# Side-chain changes in a minibinder against a MarR family regulator

## Sequences and site

The target, a MarR family transcriptional regulator from Rhodobacterales: MRKERPGLADRDADLRALVSYNVKRANSALMGDVERLVGRFGLRRTTFSALSVIAANGGIRQSDVAEVLAIERPNLVQILDEVQRAGWIERVRDGADKRVYLLNATPAGLARLAEADAVLRAYDARLTRGMSDAERATLIAALRRVEESGEEAWEGLQSEPEIEDVSTT

The starting design, an 84-residue minibinder: SKSLKEEFAEDDFSDEKVRNDALLELNTLAFEFLAKRVAKRAKNILNAKKPSEKALKDFIELVGHLIQSAKDLIKLAKKFVKTQ

Computed backbone of the complex, before any changes:
């Protein structure tokens, strides 16, 4: 975690009262570390996420991976091509519906994921050191609730102008 | 050569004992991950009436990765004995 310079620590205090601002600041602090850590295993954050979901859900449909990860299908196709070229997943057409692709992690993919997952879990534990298991679980649940509420709030606005960067409020 | 797990531990710790403890934790987590996947694949094979040749070959390969992970743990354990 990067520390702020002395004398500047409280200059954003009004912004720090906003959940959305704190989420943005936390994401900015973590994104580079996660990319660097998975990059050591030949993965990017997105390819790691896709491999992880596939490894946990053998035979999952390609469209379901896109939905679970909340990414557009064309972007997922590029991600899956990358992981397949590395030899970490395989795609097969569904026998019942040839338009459907089913995904499995290969043994090599599971071996690679085992190493990357261990490092990310250790990093995550360091991020939350000093938190009890209950505090950590509460934080995760709160973040998931904020995500759900954000989607609901947008759907309720009914064609209003696009919401700008919340960090300016 | 160094595994990427060893590089992570070296980046975060300067004390040899602290570093070796971190390496043991990381290798144990990777072993647990692989062991769970091996067990799941074995259950799928046992539940299949006629497992495919590919499923059996993949299982053998995955067990090979678990064996290598266990060898990595043995190597680390030997370092602890040596530094006692």
């Amino acid at each position: 975690m990067r520390k702020e310079r002395p004398g500047l620590a409280d200059r954003d205090a009004d912004l720090r009262a906003l959940v959305s601002y704190n989420v943005k600041r936390a994401n900015s602090a973590l994104m580079g570390d996660v990319e660097r850590l998975v990059g050591r295993f030949g993965l990017r954050r997105t390819t790691f996420s896709a491999l992880s979901v596939i490894a946990a859900n053998g035979g999952i449909r390609q469209s379901d991976v896109a939905e679970v990860l909340a990414i557009e299908r064309p972007n997922l196709v590029q991600i899956l091509d990358e992981v397949q070229r590395a030899g970490w997943i395989e795609r097969v057409r569904d026998g019942a519906d040839k338009r459907v692709y089913l995904l499995n992690a290969t043994p090599a993919g599971l071996a690679r994921l085992a190493e990357a997952d261990a490092v990310l879990r250790a990093y995550d534990a360091r991020l939350t050191r000093g938190m009890s298991d209950a505090e950590r679980a509460t934080l995760i649940a709160a973040l998931r609730r904020v995500e759900e509420s954000g989607e609901e709030a947008w759907e309720g606005l009914q064609s209003e102008p696009e919401i700008e960067d919340v960090s300016t409020t | 050569s160094k595994s990427l797990k060893e590089e992570f531990a070296e980046d975060d710790f300067s004390d040899e004992k602290v570093r070796n403890d971190a390496l043991l934790e990381l290798n144990t987590l990777a072993f647990e991950f692989l062991a769970k996947r091996v067990a799941k694949r074995a259950k799928n094979i046992l539940n299949a009436k006629k497992p495919s040749e590919k499923a059996l070959k993949d299982f053998i390969e995955l067990v090979g990765h678990l064996i290598q992970s266990a060898k990595d743990l043995i190597k680390l354990a030997k370092k602890f004995v040596k530094t006692q």

The site is mostly helical and centres on the target's Pro107 to Ala122, a stretch rich in alanine and leucine. The binder's helix 2 lies along it, presenting Leu26, Leu29, Ala30, Phe33 and Leu34. On one flank, helix 1 reaches the target's Arg40 and Phe41; on the other, helix 3 covers the target's Pro107 and approaches its Glu90, on a strand.

All structures and binding outcomes here come from computation rather than measurement. Each trial is compared with the best design so far, called the parent.

## Asp12Glu/Leu26Ile

For Asp12Glu/Leu26Ile, the predicted strength of binding shrinks sharply. The binder's Asp12, in helix 1, has no stable partner, while its Leu26, in helix 2, rests against the target's Ala118 and Val119. The variant cannot be placed reliably on the target. Both changes are conservative, and the contacts do not explain so large a loss.

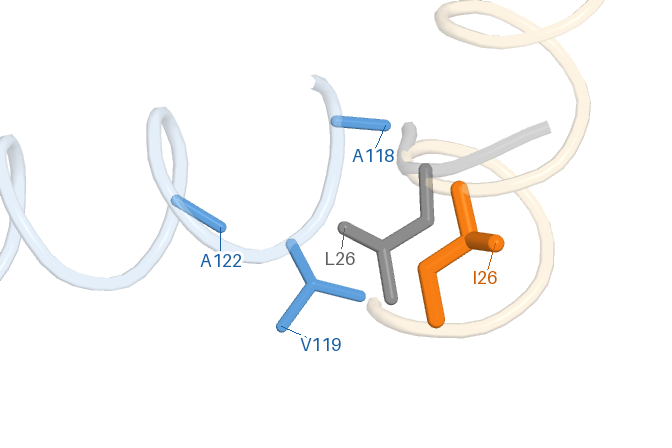
Leu26Ile overlaid on the parent's pose, with the old side chain in gray, the new one in orange and the target's Ala118, Val119 and Ala122 in blue. Throughout, dashed lines are the polar contacts of just the one model drawn; the text follows the consensus of the predictions, so the two can differ.

## Phe33Leu/Leu34Val

Phe33Leu/Leu34Val is a heavy loser for modelled binding. In the parent's helix 2, Phe33 spans the target's Leu110, Leu113, Ala114 and Asp117, and the binder's Leu34 joins it over Ala114. No dependable complex emerges for the variant. Smaller side chains may leave this largely nonpolar surface poorly covered, although neither change is tested alone.

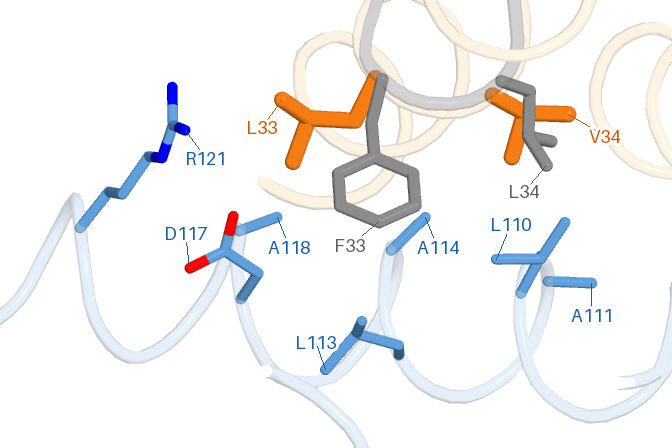
Phe33Leu/Leu34Val beside the target's Leu110, Leu113, Ala114 and Asp117.

## Glu61Lys

Relative to the parent, Glu61Lys greatly weakens the predicted association. The binder's Glu61, in helix 3, lies against the target's Pro107, whereas the lysine variant has no well-defined binding position. The charge reversal may disturb local electrostatics, but contact with an uncharged proline does not itself account for the result.

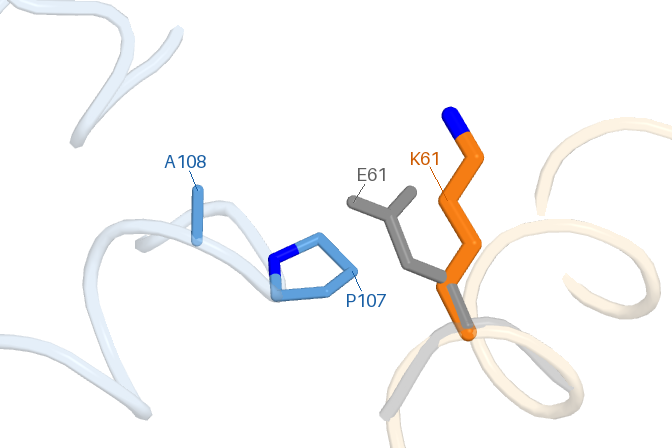
Glu61Lys overlaid on the parent's pose, near the target's Pro107 and Ala108.

## Asp12Glu/Lys40Leu

With Asp12Glu/Lys40Leu, computed binding strength falls steeply. The parent's Asp12 makes no lasting contact, and its Lys40, in helix 2, only grazes the target's Ala56. The variant's placement is uncertain. Leucine removes a charge and a hydrogen-bond donor at the edge of the interface, but such sparse contacts leave the cause open.

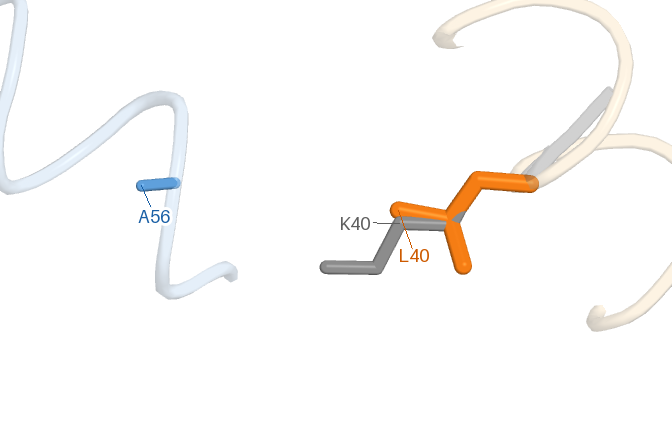
Lys40Leu overlaid on the parent's pose, near the target's Ala56.

## Glu7Lys/Phe8Asn

Glu7Lys/Phe8Asn loses by a wide margin in predicted binding. In the parent's helix 1, Glu7 brushes the target's Arg40 and Phe8 sits against the target's Ala122. The variant finds no convincing orientation. Placing a positive charge near arginine and exchanging an aromatic ring for a small amide are both plausible costs, which this trial cannot separate.

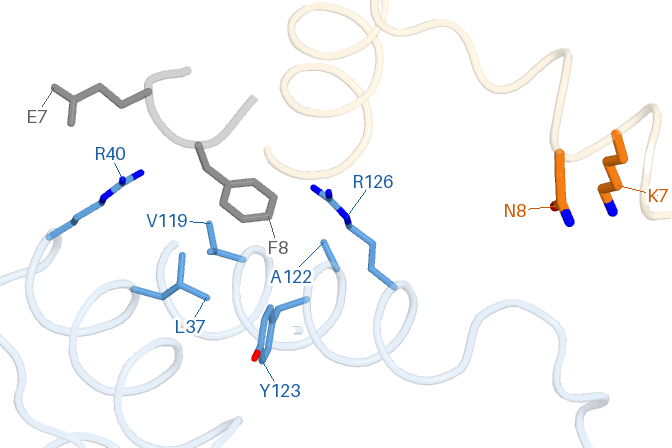
Glu7Lys/Phe8Asn overlaid on the parent's pose, with the target's Leu37, Arg40, Val119 and Ala122.

## Phe13Asn/Lys54Glu

Compared with the parent, Phe13Asn/Lys54Glu severely weakens the modelled association. The binder's Phe13 lies in a loop without a regular target partner, while its Lys54, in helix 3, forms a salt bridge with the target's Glu90. The variant's contacts cannot be assigned. Glutamate would probably turn that attraction into repulsion, though the loop change may also contribute.

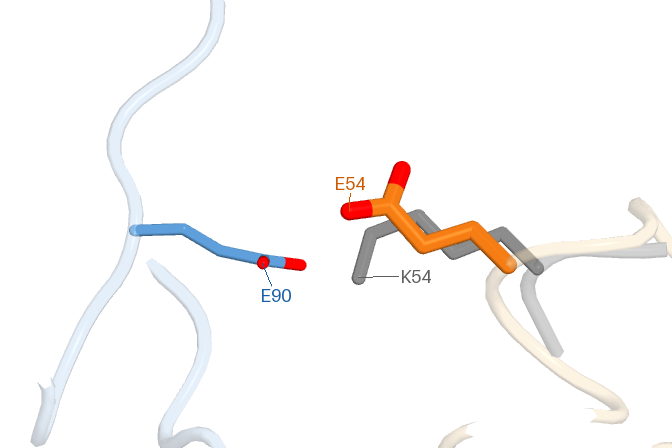
Lys54Glu overlaid on the parent's pose, opposite the target's Glu90.

## Glu7Trp/Leu26Val

For Glu7Trp/Leu26Val, the expected strength of binding drops far below the parent's. Bulky tryptophan replaces a glutamate that only skims the target's Arg40, and valine shortens the side chain covering the target's Ala118 and Val119. No reliable arrangement results. Crowding at helix 1 or lost packing at helix 2 could be responsible.

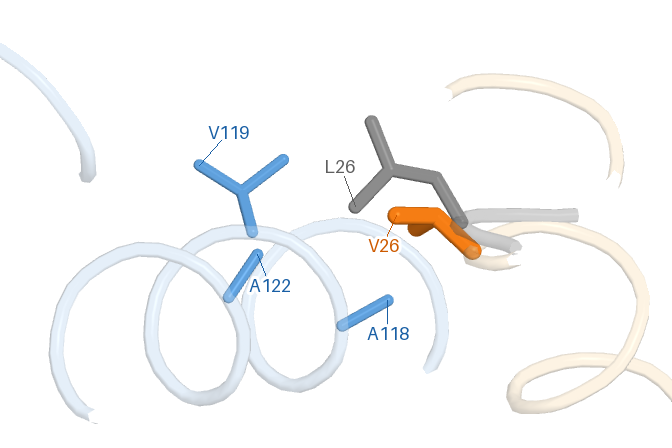
Leu26Val overlaid on the parent's pose, with the target's Ala118, Val119 and Ala122.

## Arg37Gln

Arg37Gln is a winner for predicted binding, and by a large margin. In the binder's helix 2, Arg37 leans on the target's Leu110. Glutamine keeps that contact and adds a hydrogen bond to the backbone of the target's Ala55, to which the binder's Lys40 now also bonds. The shorter, neutral amide appears to fit this edge of the site better, reaching the backbone while removing a positive charge near the binder's own Lys40 and Arg41. This variant becomes the parent.

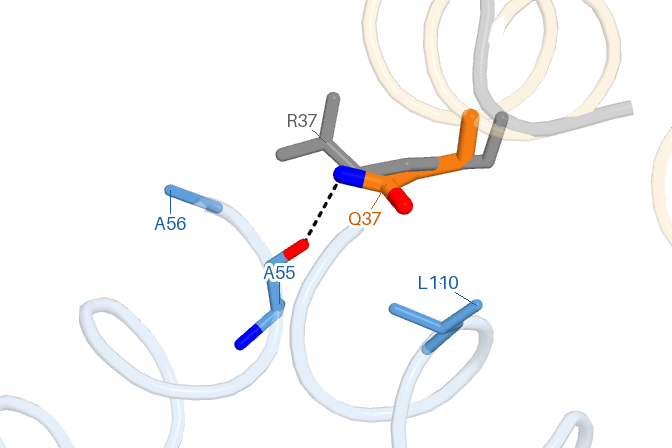
Arg37Gln with the target's Ala55, Ala56 and Leu110.

## Leu26Ile

Relative to the new parent, Leu26Ile leaves the computed association essentially unaltered. Isoleucine retains leucine's contacts with the target's Ala118 and Val119 and also reaches its Ala122. The patch seems to accept either isomer, so the earlier loss with Asp12Glu/Leu26Ile may reflect that pairing or the different parent. The change is not carried forward.

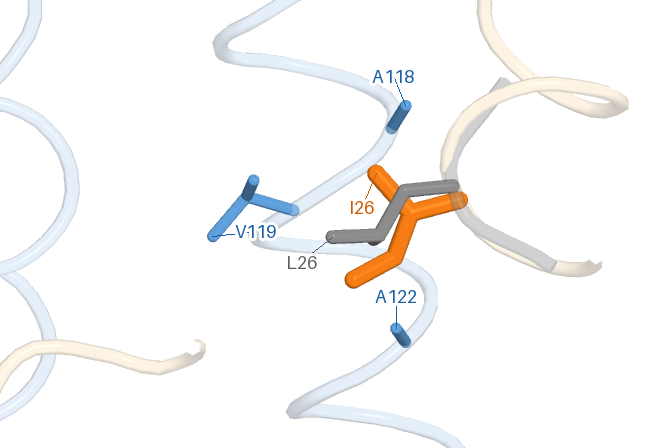
Leu26Ile against the target's Ala118, Val119 and Ala122.

## Ala30Trp/Leu62Val

With Ala30Trp/Leu62Val, predicted binding strength shrinks drastically. The parent's Ala30, in helix 2, meets the target's Ala114, and its Leu62, in helix 3, meets the target's Leu110. The variant has no trustworthy placement. Facing alanines let helices approach closely, so tryptophan probably lacks room, although the shorter valine may also cost packing.

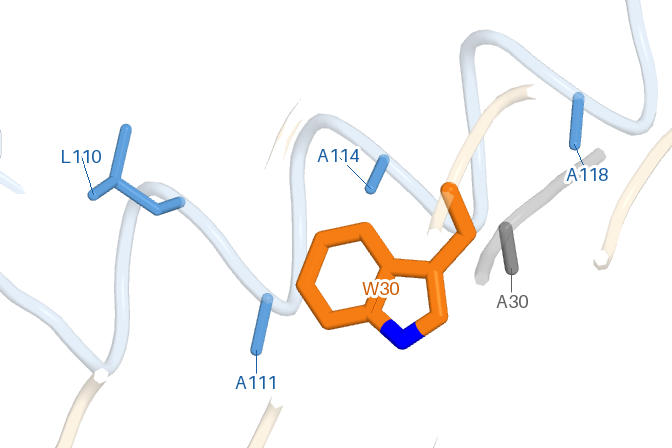
Ala30Trp beside the target's Leu110, Ala111, Ala114 and Ala118.

## Asp58Tyr/Glu61Ile

Asp58Tyr/Glu61Ile is a loser for modelled binding. In helix 3, the parent's Asp58 touches the target's Pro107 and lies close to the like charge of its Glu90. Tyrosine packs against both and hydrogen-bonds to Glu90, while the binder's Ile61 stays on Pro107. Despite this apparent local improvement, the binder's Lys40 and Arg41 lose their hydrogen bonds to the target backbone at Ala55 and Ala105, suggesting that the new side chains shift how helix 2 sits. The parent is retained.

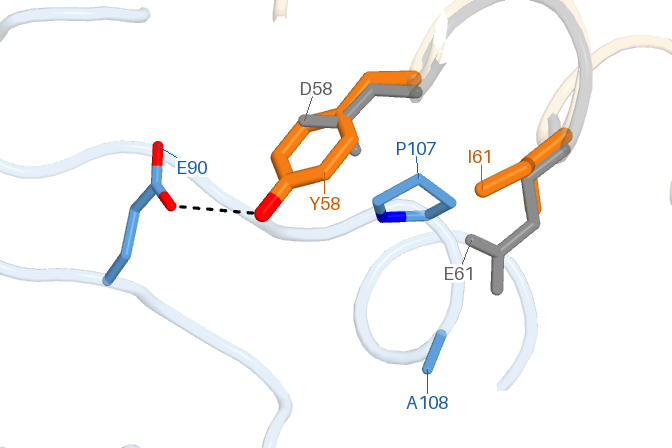
Asp58Tyr/Glu61Ile with the target's Glu90, Pro107 and Ala108.

## Lys5Leu/Asp12Glu

Relative to the parent, Lys5Leu/Asp12Glu strengthens the predicted association. Neither of these helix 1 positions holds a steady contact in the current parent. Leu5 now packs against the target's Phe41 and Glu115, and Glu12 forms salt bridges with the target's Arg36 and Arg40. The binder's Leu4 also gains the target's Arg112, and its Phe8 gains the target's Leu37 and Arg40.

Leucine plausibly suits the aromatic surface, while glutamate's extra methylene may bring its charge within reach of the arginines. Neither change can take the credit alone, and Asp12Glu also appears in losing pairs on the starting design. Both are carried forward alongside Arg37Gln.

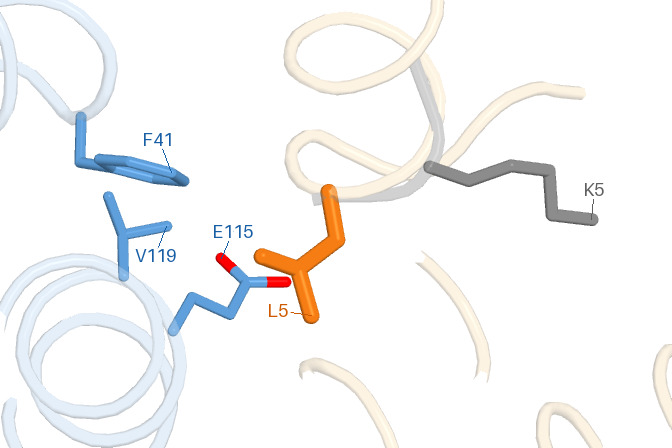
Lys5Leu with the target's Phe41, Glu115 and Val119.

## Phe8Gly/Leu62Ile

For Phe8Gly/Leu62Ile, computed binding strength declines sharply. The parent's Phe8 nestles among the target's Leu37, Arg40, Phe41 and Val119. Glycine scarcely reaches Arg40, and the binder's Glu12 loses its salt bridge to that residue. Because the binder's Ile62 preserves leucine's contacts with the target's Pro107 and Leu110, the missing ring is the likelier cause, perhaps compounded by glycine's low helix propensity, though it is not isolated here.

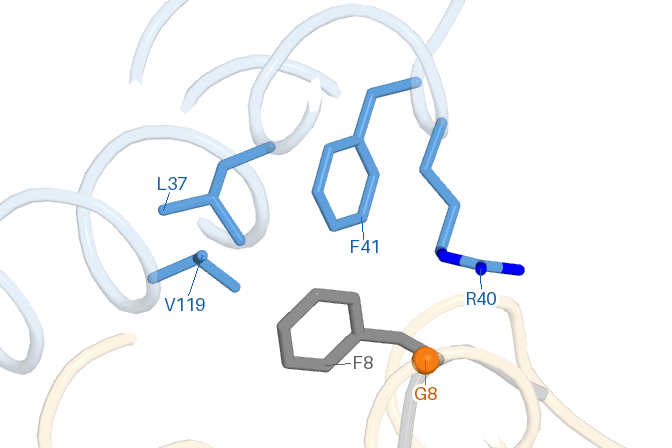
Phe8Gly among the target's Leu37, Arg40, Phe41 and Val119.

## Leu26Glu/Arg41Trp

Leu26Glu/Arg41Trp counts as a loss for predicted binding. At binder position 26, glutamate keeps the target's Val119 and forms a salt bridge with its Arg126, but gives up its Ala118. Further along helix 2, tryptophan exchanges arginine's hydrogen bond to the target's Ala105 backbone for contact with the target's Pro107 and Leu110. The binder's Phe8 also parts from the target's Phe41. The new interactions apparently fail to compensate for those displaced, and the parent stands.

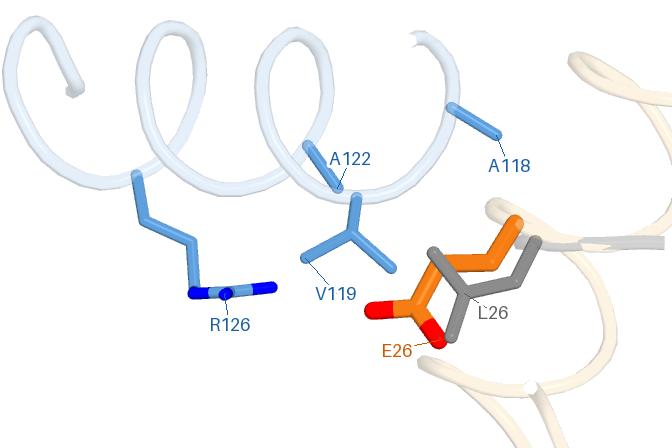
Leu26Glu with the target's Ala118, Val119, Ala122 and Arg126.

## Phe8Ile/Glu61Trp

Compared with the parent, Phe8Ile/Glu61Trp weakens the modelled association. Isoleucine holds the target's Arg40 and Phe41 but misses its Leu37 and Val119, while tryptophan, like glutamate, rests on the target's Pro107. Contacts appear elsewhere, including a salt bridge from the binder's Glu7 to the target's Arg40, yet the binder's Leu4, Leu5 and Asp11 each lose packing. Helix 1 may sit less snugly without the ring, although losing Glu61 could also matter. Neither change is kept.

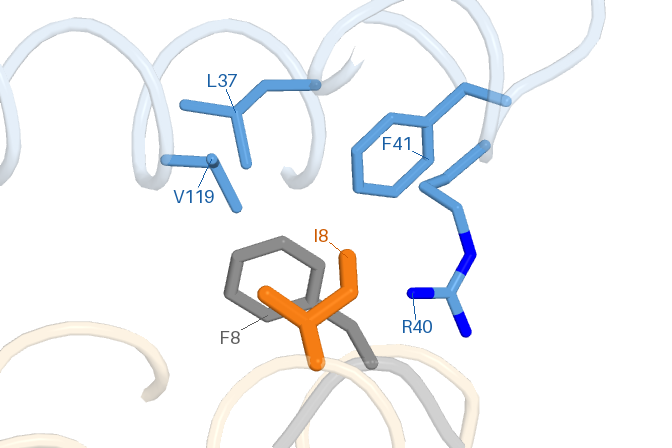
Phe8Ile among the target's Leu37, Arg40, Phe41 and Val119.

## Arg41Gln

For Arg41Gln, the predicted strength of binding persists at about the parent's level. Arginine's hydrogen bond to the target's Ala105 backbone gives way to a glancing contact with the target's Leu110. That bond therefore seems dispensable, which points to the glutamate or the bulk of tryptophan as the problem in Leu26Glu/Arg41Trp. The parent remains unchanged.

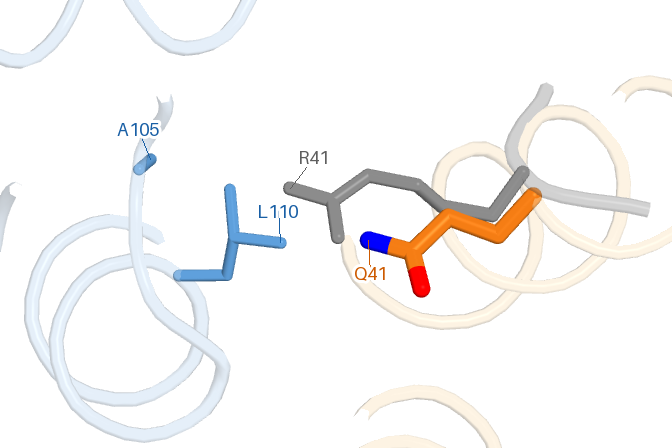
Arg41Gln near the target's Ala105 and Leu110.

## The best-ranked design

Lys5Leu/Asp12Glu/Arg37Gln ranks best, far above the starting design in predicted binding, and its interface is modelled with confidence.

Its sequence: SKSLLEEFAEDEFSDEKVRNDALLELNTLAFEFLAKQVAKRAKNILNAKKPSEKALKDFIELVGHLIQSAKDLIKLAKKFVKTQ

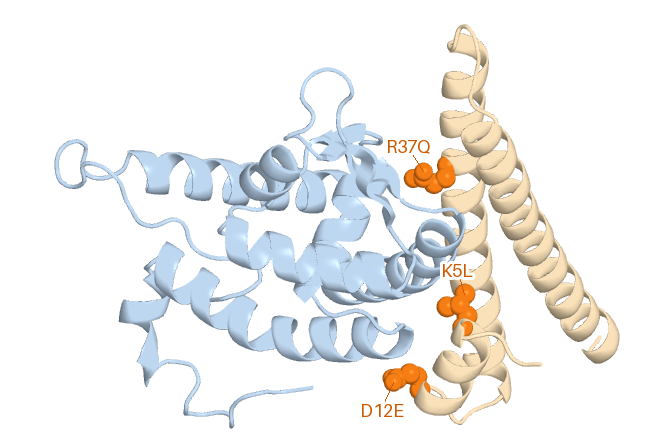
The whole final complex, with the target in pale blue, the binder in pale orange and the Lys5Leu/Asp12Glu/Arg37Gln side chains as orange spheres.

## What the target wants from a binder

The predictions favor a nonpolar face on helix 2 against the target's Leu110 to Val119, with leucine or isoleucine at binder position 26, a small residue at 30, and large hydrophobic side chains at 33 and 34. The clearest single gain comes from glutamine at 37, whose amide reaches the target's Ala55 backbone. Nearby, the binder's Lys40 bonds to the target's Ala56 backbone in the final model, and position 41 accepts arginine or glutamine.

On helix 1, the favored combination is leucine at 4 and 5 and phenylalanine at 8 around the target's Phe41, with Asp11 and Glu12 facing the basic patch formed by the target's Arg36 and Arg40. On helix 3, it is Lys54 opposite the target's Glu90, with Glu61 and Leu62 over the target's Pro107.

The predictions disfavor lysine at binder position 61. They also disfavor variants that shrink 8 or 33, enlarge 30, place an acid at 26 or 54, or put bulky hydrophobic groups at 58 and 61, although these warnings rest on paired changes. An added hydrogen bond or salt bridge does not ensure better predicted binding when contacts elsewhere are lost.